Interviewer: The target is a DUF4468 domain-containing protein from Bacteroidota.

Target sequence: MGTLLKIICLLLCLGFATESKGQTVEQTIEWLNSKIPSLCISEDFGKTIKFNDELCMKASQLVVGDKRIIQSHSFNYIDIKSVSYIQEEIKGQPHYVIKLTGNFNENEIGYNGEIINSKKIRVTDFTFNPSVQKEEIIKIVKALKHIASLKGAKLVNDDLF

Starting minibinder: SLSPATTDAIFWFFRPRLRYRRENRDEDDGEDPDEADDRFVRSQFAELGIDLDPDEFLAELRQ

Co-folded model of the target and the binder:
């Protein structure tokens, strides 16, 4: 059996072994981390978005002179009630915004890393670069609903109808 | 003076913060949302030493 045929057989076996009926939690988290951080609007001083096994944490930082403030939102996937999107015009350009509702946390973090303010919130969102098209937004919304469902969230059915 | 990049960073930091404040309000607090935003932005600009006119900043956000 030639070397080329052995390589083709190996590739077929790998494809066969990776064939699945749906994405796992780990696959969904990896995909979300590969998409959302790079597609969202970012500022000069940074925005951090990270999905782990149980929650997403996102933070925005502002630095002006010697002063710094960080606002963070964190949401456990099980606490998501709905995921939807709208399109907004911002500075003359259209942007998609993915909106999540549920029971989430907001922290404001000060100069020395201390929590200045901490509260429960019902709404958070992701704002995307103007180059991001509707088809990508629909995939992201689907992935967020998928991880929420896999983690036991009780999603509101209005997006189904 | 503030660079265009820093001015943009301030815009993109505060625009979602103001949206979150409005979306997460209790509906019966009785306060005018525009006045609440005005006080918040003025207070934050003073605390952070942001050298931008709050009235011009709020006007840009409301376009």
């Amino acid at each position: 059996m030639g070397t080329l045929l052995k390589i083709i057989c190996l590739l077929l076996c790998l494809g066969f072994a990776t064939e699945s009926k749906g994405q796992t939690v780990e696959q969904t988290i990896e995909w979300l981390n590969s998409k959302i951080p790079s597609l969202c609007i970012s500022e000069d001083f940074g925005k951090t978005i990270k999905f782990n096994d149980e929650l997403c944490m996102k933070a925005s930082q502002l630095v002006v002179g010697d002063k710094r403030i960080i606002q963070s939102h964190s949401f456990n996937y099980i606490d998501i009630k709905s995921v939807s999107y709208i399109q907004e015009e911002i500075k003359g350009q259209p942007h998609y915004v993915i909106k999540l509702t549920g029971n989430f946390n907001e922290n404001e973090i000060g100069y020395n890393g201390e929590i200045i303010n901490s509260k429960k919130i019902r709404v958070t969102d992701f704002t995307f670069n103007p180059s991001v098209q509707k088809e990508e937004i629909i995939k992201i919304v689907k992935a967020l609903k998928h991880i929420a469902s896999l983690k036991g969230a009780k999603l509101v059915n209005d997006d189904l109808f | 003076s503030l660079s265009p990049a820093t001015t943009d960073a301030i815009f993109w930091f505060f625009r979602p913060r103001l949206r979150y404040r409005r979306e997460n309000r209790d509906e019966d607090d009785g306060e005018d949302p525009d006045e609440a935003d005005d006080r918040f932005v003025r207070s934050q600009f003073a605390e952070l030493g942001i050298d931008l006119d709050p009235d011009e900043f709020l006007a840009e956000l409301r376009q």

Designer: Every structure and binding change here comes from computation, not measurement.

Interviewer: Binder N24, on helix 1, packs against target I121 and V123 and hydrogen-bonds with the backbone at R122 and V123. What does N24F do to predicted binding?

Designer: It weakens it sharply. Phenylalanine rests on target I121 and R122, but the hydrogen bonds and V123 contact vanish, as does binder R25's backbone bond to R122. A nonpolar ring probably cannot replace an amide that pairs with the target's backbone.

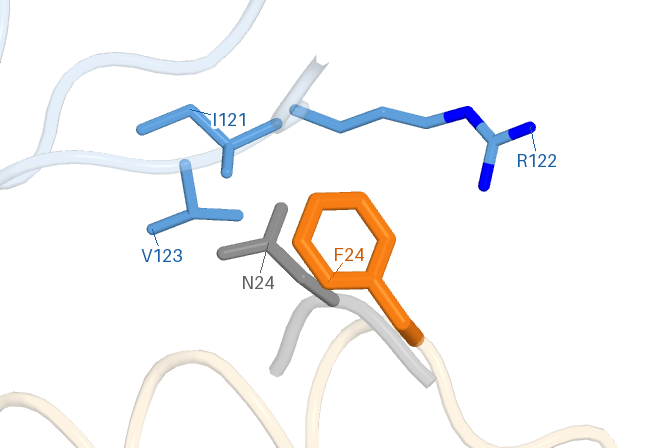
Binder N24F beside target I121, R122 and V123, with the old side chain gray, the new one orange and target residues blue. Only one of the repeated predictions is pictured each time, with dashes for its possible hydrogen bonds; the discussion ignores those that don't recur across predictions.

Interviewer: Binder Q44, on helix 2, grazes target I69. Is the effect of Q44H on affinity positive, negative or null?

Designer: Null, in the prediction. Histidine hydrogen-bonds to target E108, while binder Y20 loses bonds to target K58 and D125 and gains one to Q71. The changes may cancel, and the starting design remains the incumbent.

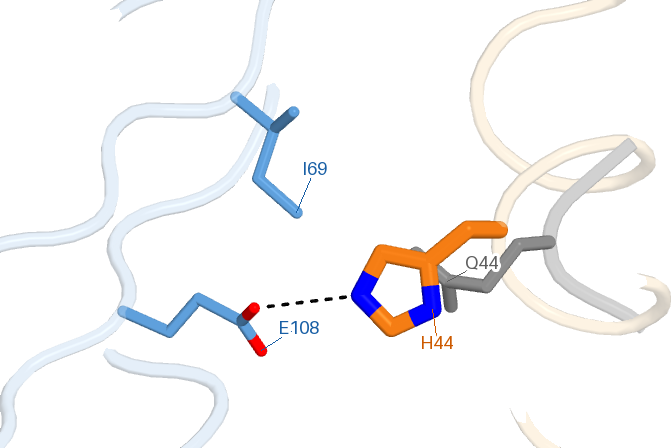
Q44H with target I69 and E108.

Interviewer: Binder F11, on helix 1, lies against target I90 and K91. Any binding benefit from F11L?

Designer: None; it's a predicted liability. Leucine keeps K91 but loses I90, suggesting that the broader ring is needed to cover both.

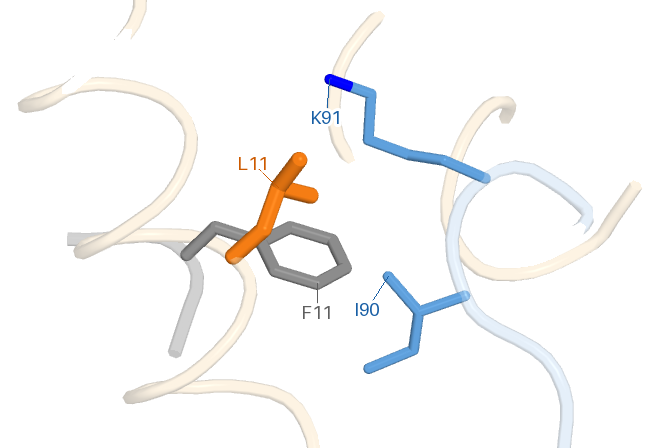
F11L with target I90 and K91.

Interviewer: Binder F13, on the same helix, packs against target S60, Q61, L62 and I69. Which way does F13Y shift affinity?

Designer: Neither way; predicted affinity is about unchanged. Tyrosine touches the same residues, so the ring seems to do the work and the hydroxyl adds little. F13 stays.

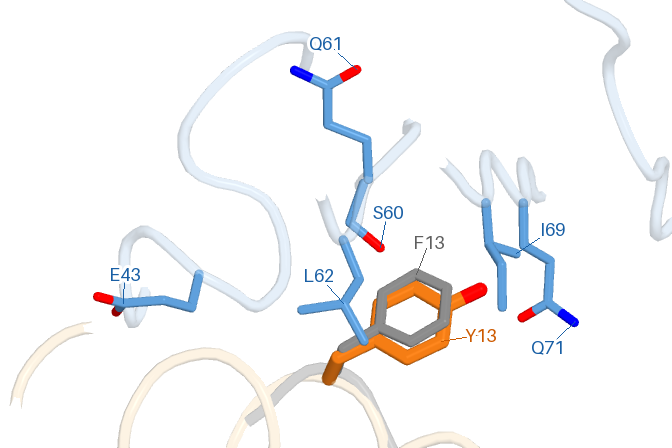
F13Y with target S60, Q61, L62, I69 and neighbors.

Interviewer: Binder E23, late in helix 1, forms a salt bridge with target K99 and packs on V123, close to the like-charged D125. What is the expected outcome of E23D against the incumbent?

Designer: Likely improved binding, and this candidate becomes the incumbent. Aspartate keeps the same contacts, even the proximity to D125. Binder R19 gains packing on target V97 and D125, while binder Y20 loses its T124 contact and D125 hydrogen bond. A shorter side chain may hold the salt bridge with less flexibility to give up, but the contacts don't settle the cause.

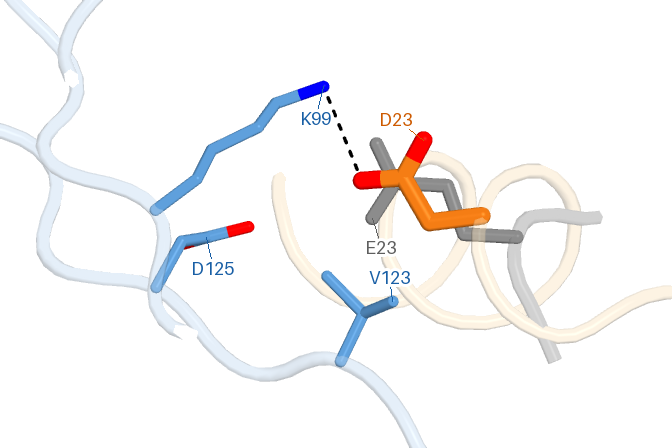
E23D with target K99, V123 and D125.

Interviewer: Binder P16 sits within helix 1 and has no consistent target contact. Is P16E an improvement over the incumbent?

Designer: No, it's a large predicted step backward. The binder no longer has a reliably modelled placement, so there are no new contacts to read. Proline may shape the helix in a way the interface needs, or this spot may not accommodate a longer, charged side chain.

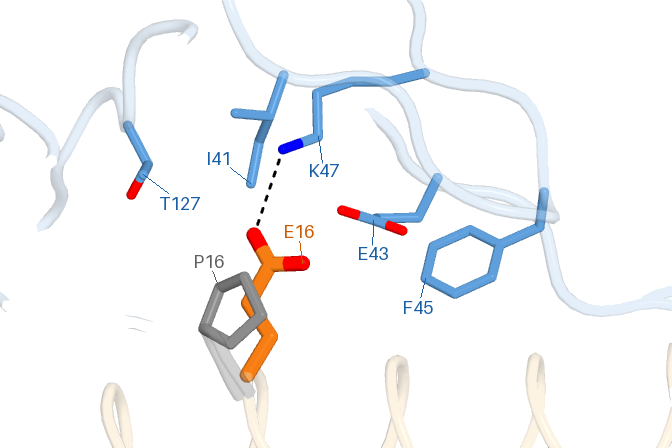
P16E with target I41, E43, F45, K47 and T127.

Interviewer: Binder E47, on helix 2, makes a backbone hydrogen bond with target K67. What does E47G do to binding?

Designer: Nothing notable; predicted binding holds steady. Glycine only brushes target K67 and Y111, so the lost bond appears dispensable. The incumbent keeps E47.

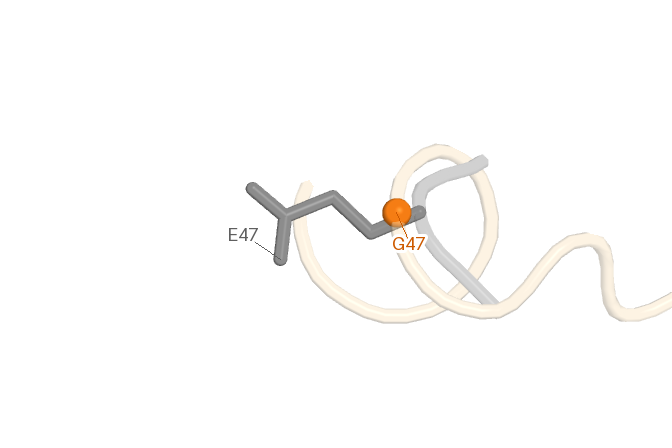
E47G, with no target residue near enough to draw.

Interviewer: Binder R19, on helix 1, forms salt bridges with target E88 and D125, packs on V97 and D125, and hydrogen-bonds to T127. Is R19Y positive, negative or null for affinity?

Designer: Strongly negative, as modelled. Tyrosine makes only glancing contact with E88. Arginine's long, positively charged side chain can span both acidic residues, which a neutral ring presumably cannot imitate.

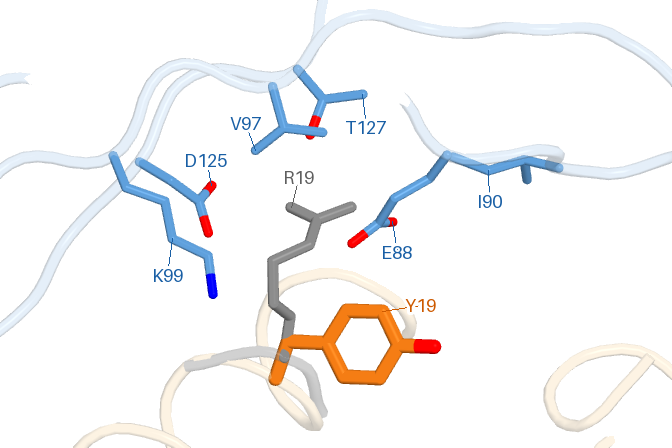
R19Y with target E88, V97, D125, T127 and neighbors.

Interviewer: Binder Q63, at the C-terminus, just reaches target E89. Any benefit from Q63N?

Designer: No predicted benefit, no harm. The shorter asparagine has no lasting contact, suggesting that the tail contributes little. The substitution is not kept.

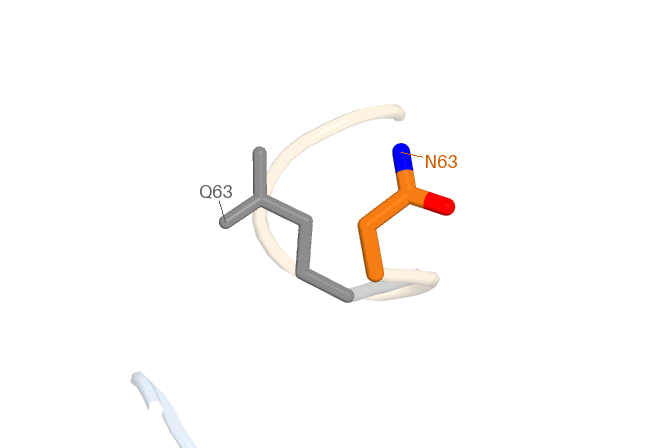
Q63N, with no target residue close enough to show.

Interviewer: Binder F13 still rests on target S60, Q61, L62 and I69. With D23 now present, which way does F13Y shift affinity?

Designer: Neither way; it is likely unchanged. The ring keeps its partners, while binder R17, R19 and Y20 adjust their contacts to no net gain. Either aromatic residue seems to suit this patch, and F13 remains.

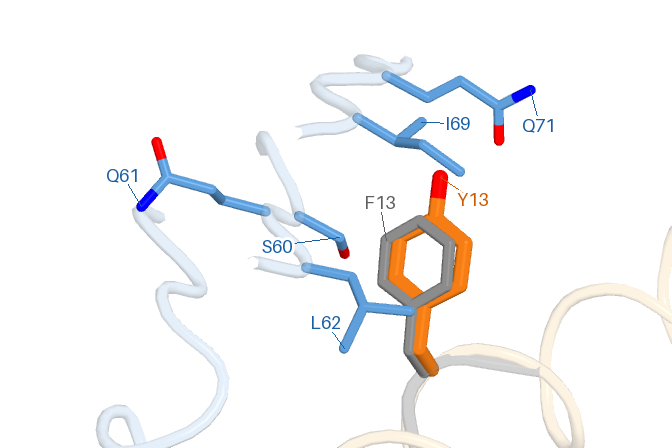
F13Y with target S60, Q61, L62, I69 and Q71.

Interviewer: Back at binder P16, which lacks a regular target partner, what is the expected outcome of P16N?

Designer: Likely impaired binding, though less severely than with glutamate. Asparagine just grazes target T127, and the contacts don't explain the drop. Since a neutral replacement also suffers, charge is unlikely to be the whole story. Proline's compact shape or its effect on the helix may matter.

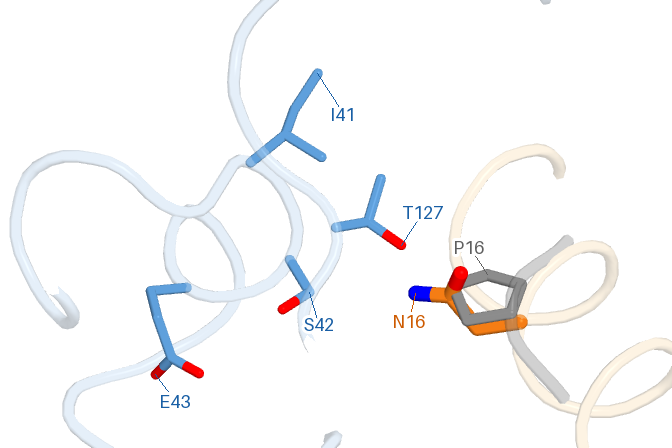
P16N with target I41, S42, E43 and T127.

Interviewer: Binder Y20, on helix 1, hydrogen-bonds to target K58 and packs on H73 and D125. Is Y20N an improvement over the incumbent?

Designer: Yes, a predicted improvement, so the incumbent now carries both E23D and Y20N. Asparagine gives up those contacts for a hydrogen bond to the backbone of target V123. Binder R19 shifts some packing from target D125 to E88, and binder R21 comes near the like-charged target K119. A small amide bonded to the backbone plausibly fits better than a bulky ring whose contacts vary between candidates.

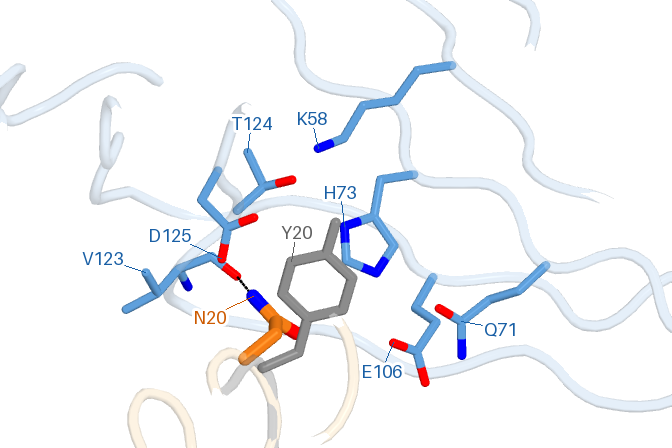
Y20N with target K58, H73, V123, D125 and neighbors.

Interviewer: Binder N24 retains its packing on target I121 and V123 and its backbone bonds with R122 and V123. What does N24D do to binding?

Designer: It greatly weakens predicted binding. Aspartate keeps hydrogen bonds with R122 and adds a salt bridge there, but loses I121 and V123. Binder N20 also loses its bond to V123. Like phenylalanine, aspartate lacks the amide NH2 that can donate to a backbone carbonyl, which probably explains why both lose hold of V123.

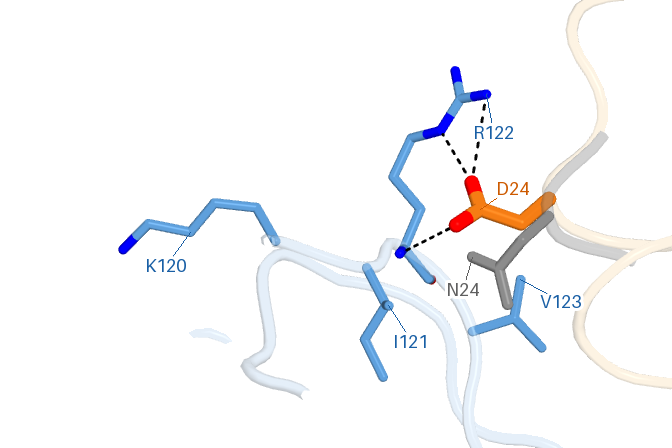
N24D with target K120, I121, R122 and V123.

Interviewer: Binder R25, in the loop after helix 1, makes a backbone hydrogen bond with target R122. Is R25K positive, negative or null?

Designer: Null, by prediction. Lysine only skims R122, and binder R21 is no longer close to target K119. The bond seems minor, or its loss is offset by less repulsion. R25 stays.

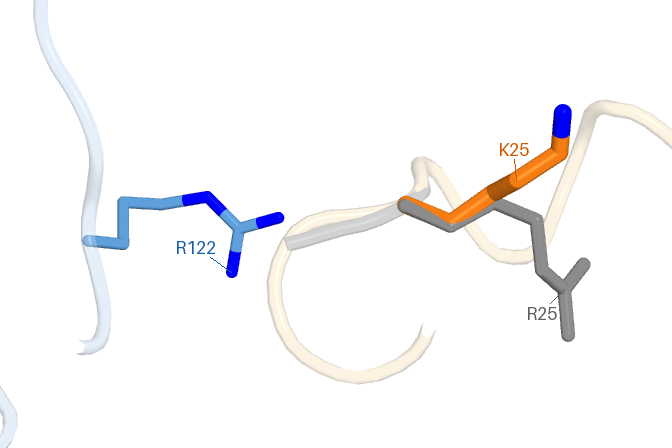
R25K with target R122.

Interviewer: Binder L48, on helix 2, packs against target I69. Any benefit from L48Y?

Designer: Neither benefit nor harm is predicted, so it is not adopted. Tyrosine keeps I69 and adds a hydrogen bond to target E108. As with Q44H, reaching E108 brings no gain, perhaps because water already satisfies that residue.

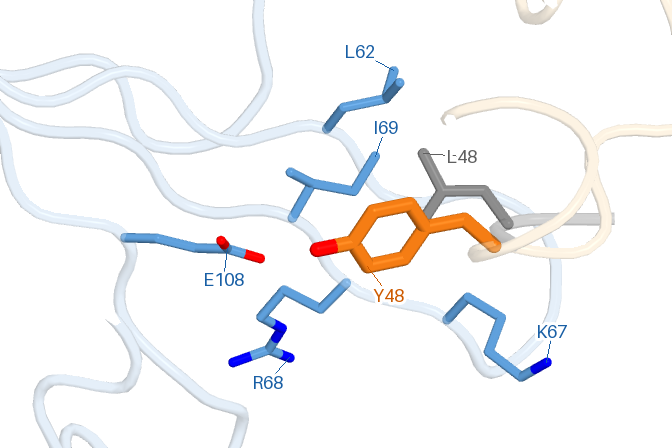
L48Y with target I69, E108 and neighbors.

Interviewer: Binder R15, on helix 1, forms a salt bridge with target E88 and packs on I90. Which way does R15H move affinity?

Designer: Likely neither way, and R15 remains. Histidine keeps the packing and loses the salt bridge. Binder R19 also pairs with E88, which may make this bridge redundant.

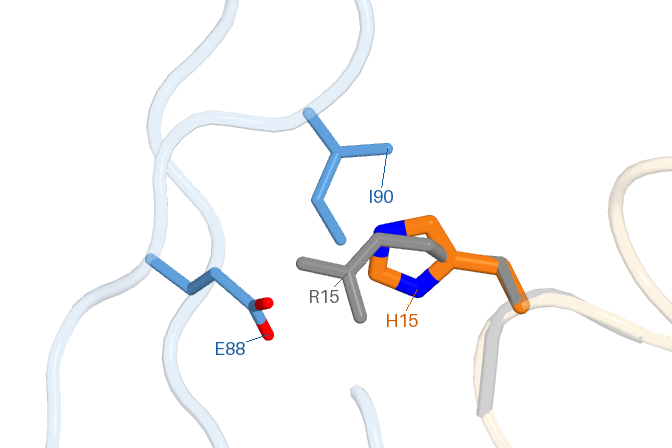
R15H with target E88 and I90.

Interviewer: Binder R17, on helix 1, hydrogen-bonds to target S60 and Q71 and packs on Q71. What is expected of R17K?

Designer: Binding likely comparable to the incumbent's, so nothing changes. Lysine reproduces those contacts, suggesting that either long hydrogen-bond donor will serve.

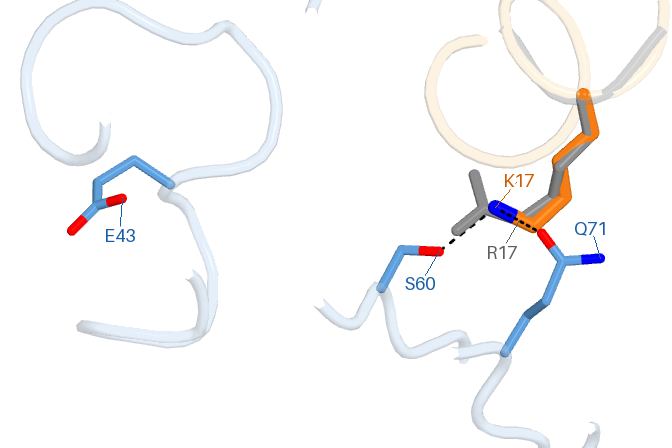
R17K with target E43, S60 and Q71.

Interviewer: Binder F40, on helix 2, has no persistent contact with the target. Is F40V an improvement?

Designer: No, it's predicted to be on par, and F40 stays. Valine makes no steady contact either, so the position probably lies outside the interface. That says little about whether the binder would fold as stably.

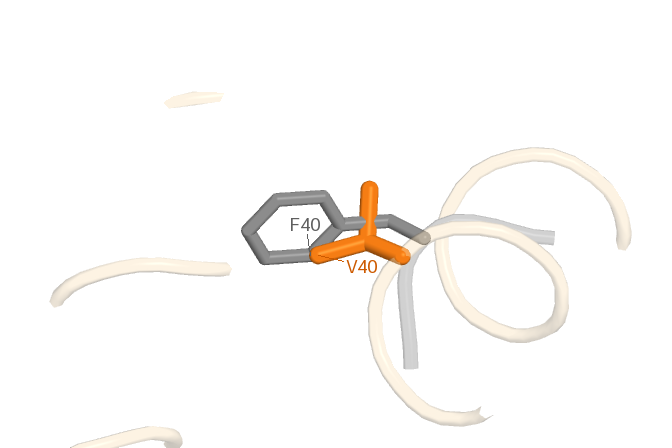
F40V, with no target residue within drawing range.

Interviewer: Binder A5, early in helix 1, lightly touches target D44. What does A5S do to binding?

Designer: Predicted binding holds steady, and A5 is retained. Serine finds no regular partner, so this fringe contact appears unimportant.

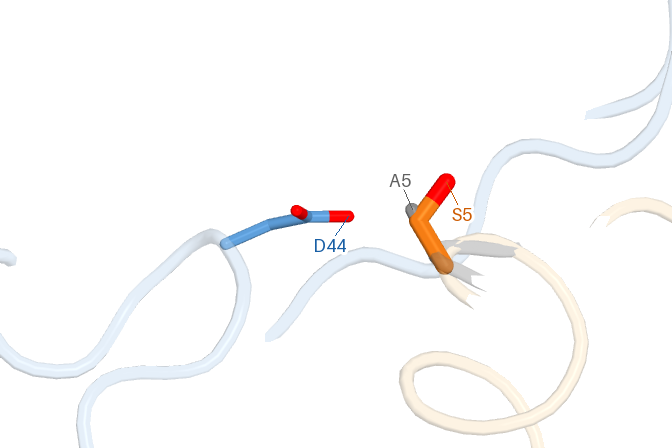
A5S with target D44.

Interviewer: Which design comes out best overall?

Designer: The one carrying E23D and Y20N. It has a confidently modelled interface and is predicted to bind better than the start.

Final sequence: SLSPATTDAIFWFFRPRLRNRRDNRDEDDGEDPDEADDRFVRSQFAELGIDLDPDEFLAELRQ

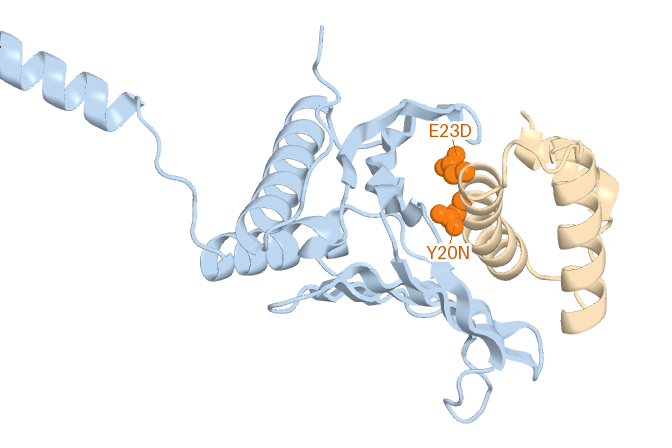
The final complex, with the target pale blue, the binder pale orange and the substituted side chains as orange spheres.

Interviewer: What does this target want from a binder?

Designer: The predictions favor one helix laid along the target's strands, with nonpolar packing at its start and precise polar contacts toward its end. Binder position 11 prefers phenylalanine to leucine over target I90 and K91, and position 13 accepts phenylalanine or tyrosine against L62 and I69. Binder D8, A9, I10 and W12 also make contacts, but their importance is untested. Proline is favored at position 16, for uncertain reasons.

Further along, the predictions favor binder R19 bridging target E88 and D125, a short acid at binder position 23 facing target K99, and asparagines at binder positions 20 and 24 bonding to the target backbone around R122 and V123. Binder positions 5, 15, 17, 25, 40, 44, 47, 48 and 63 tolerate the substitutions tried without gaining from them.

They argue against rings at binder positions 19, 20 and 24, an acid at 24, and glutamate or asparagine at 16. An added bond is no guarantee: hydrogen bonds to target E108 bring no predicted gain, and a salt bridge to R122 does not make up for losing hold of V123.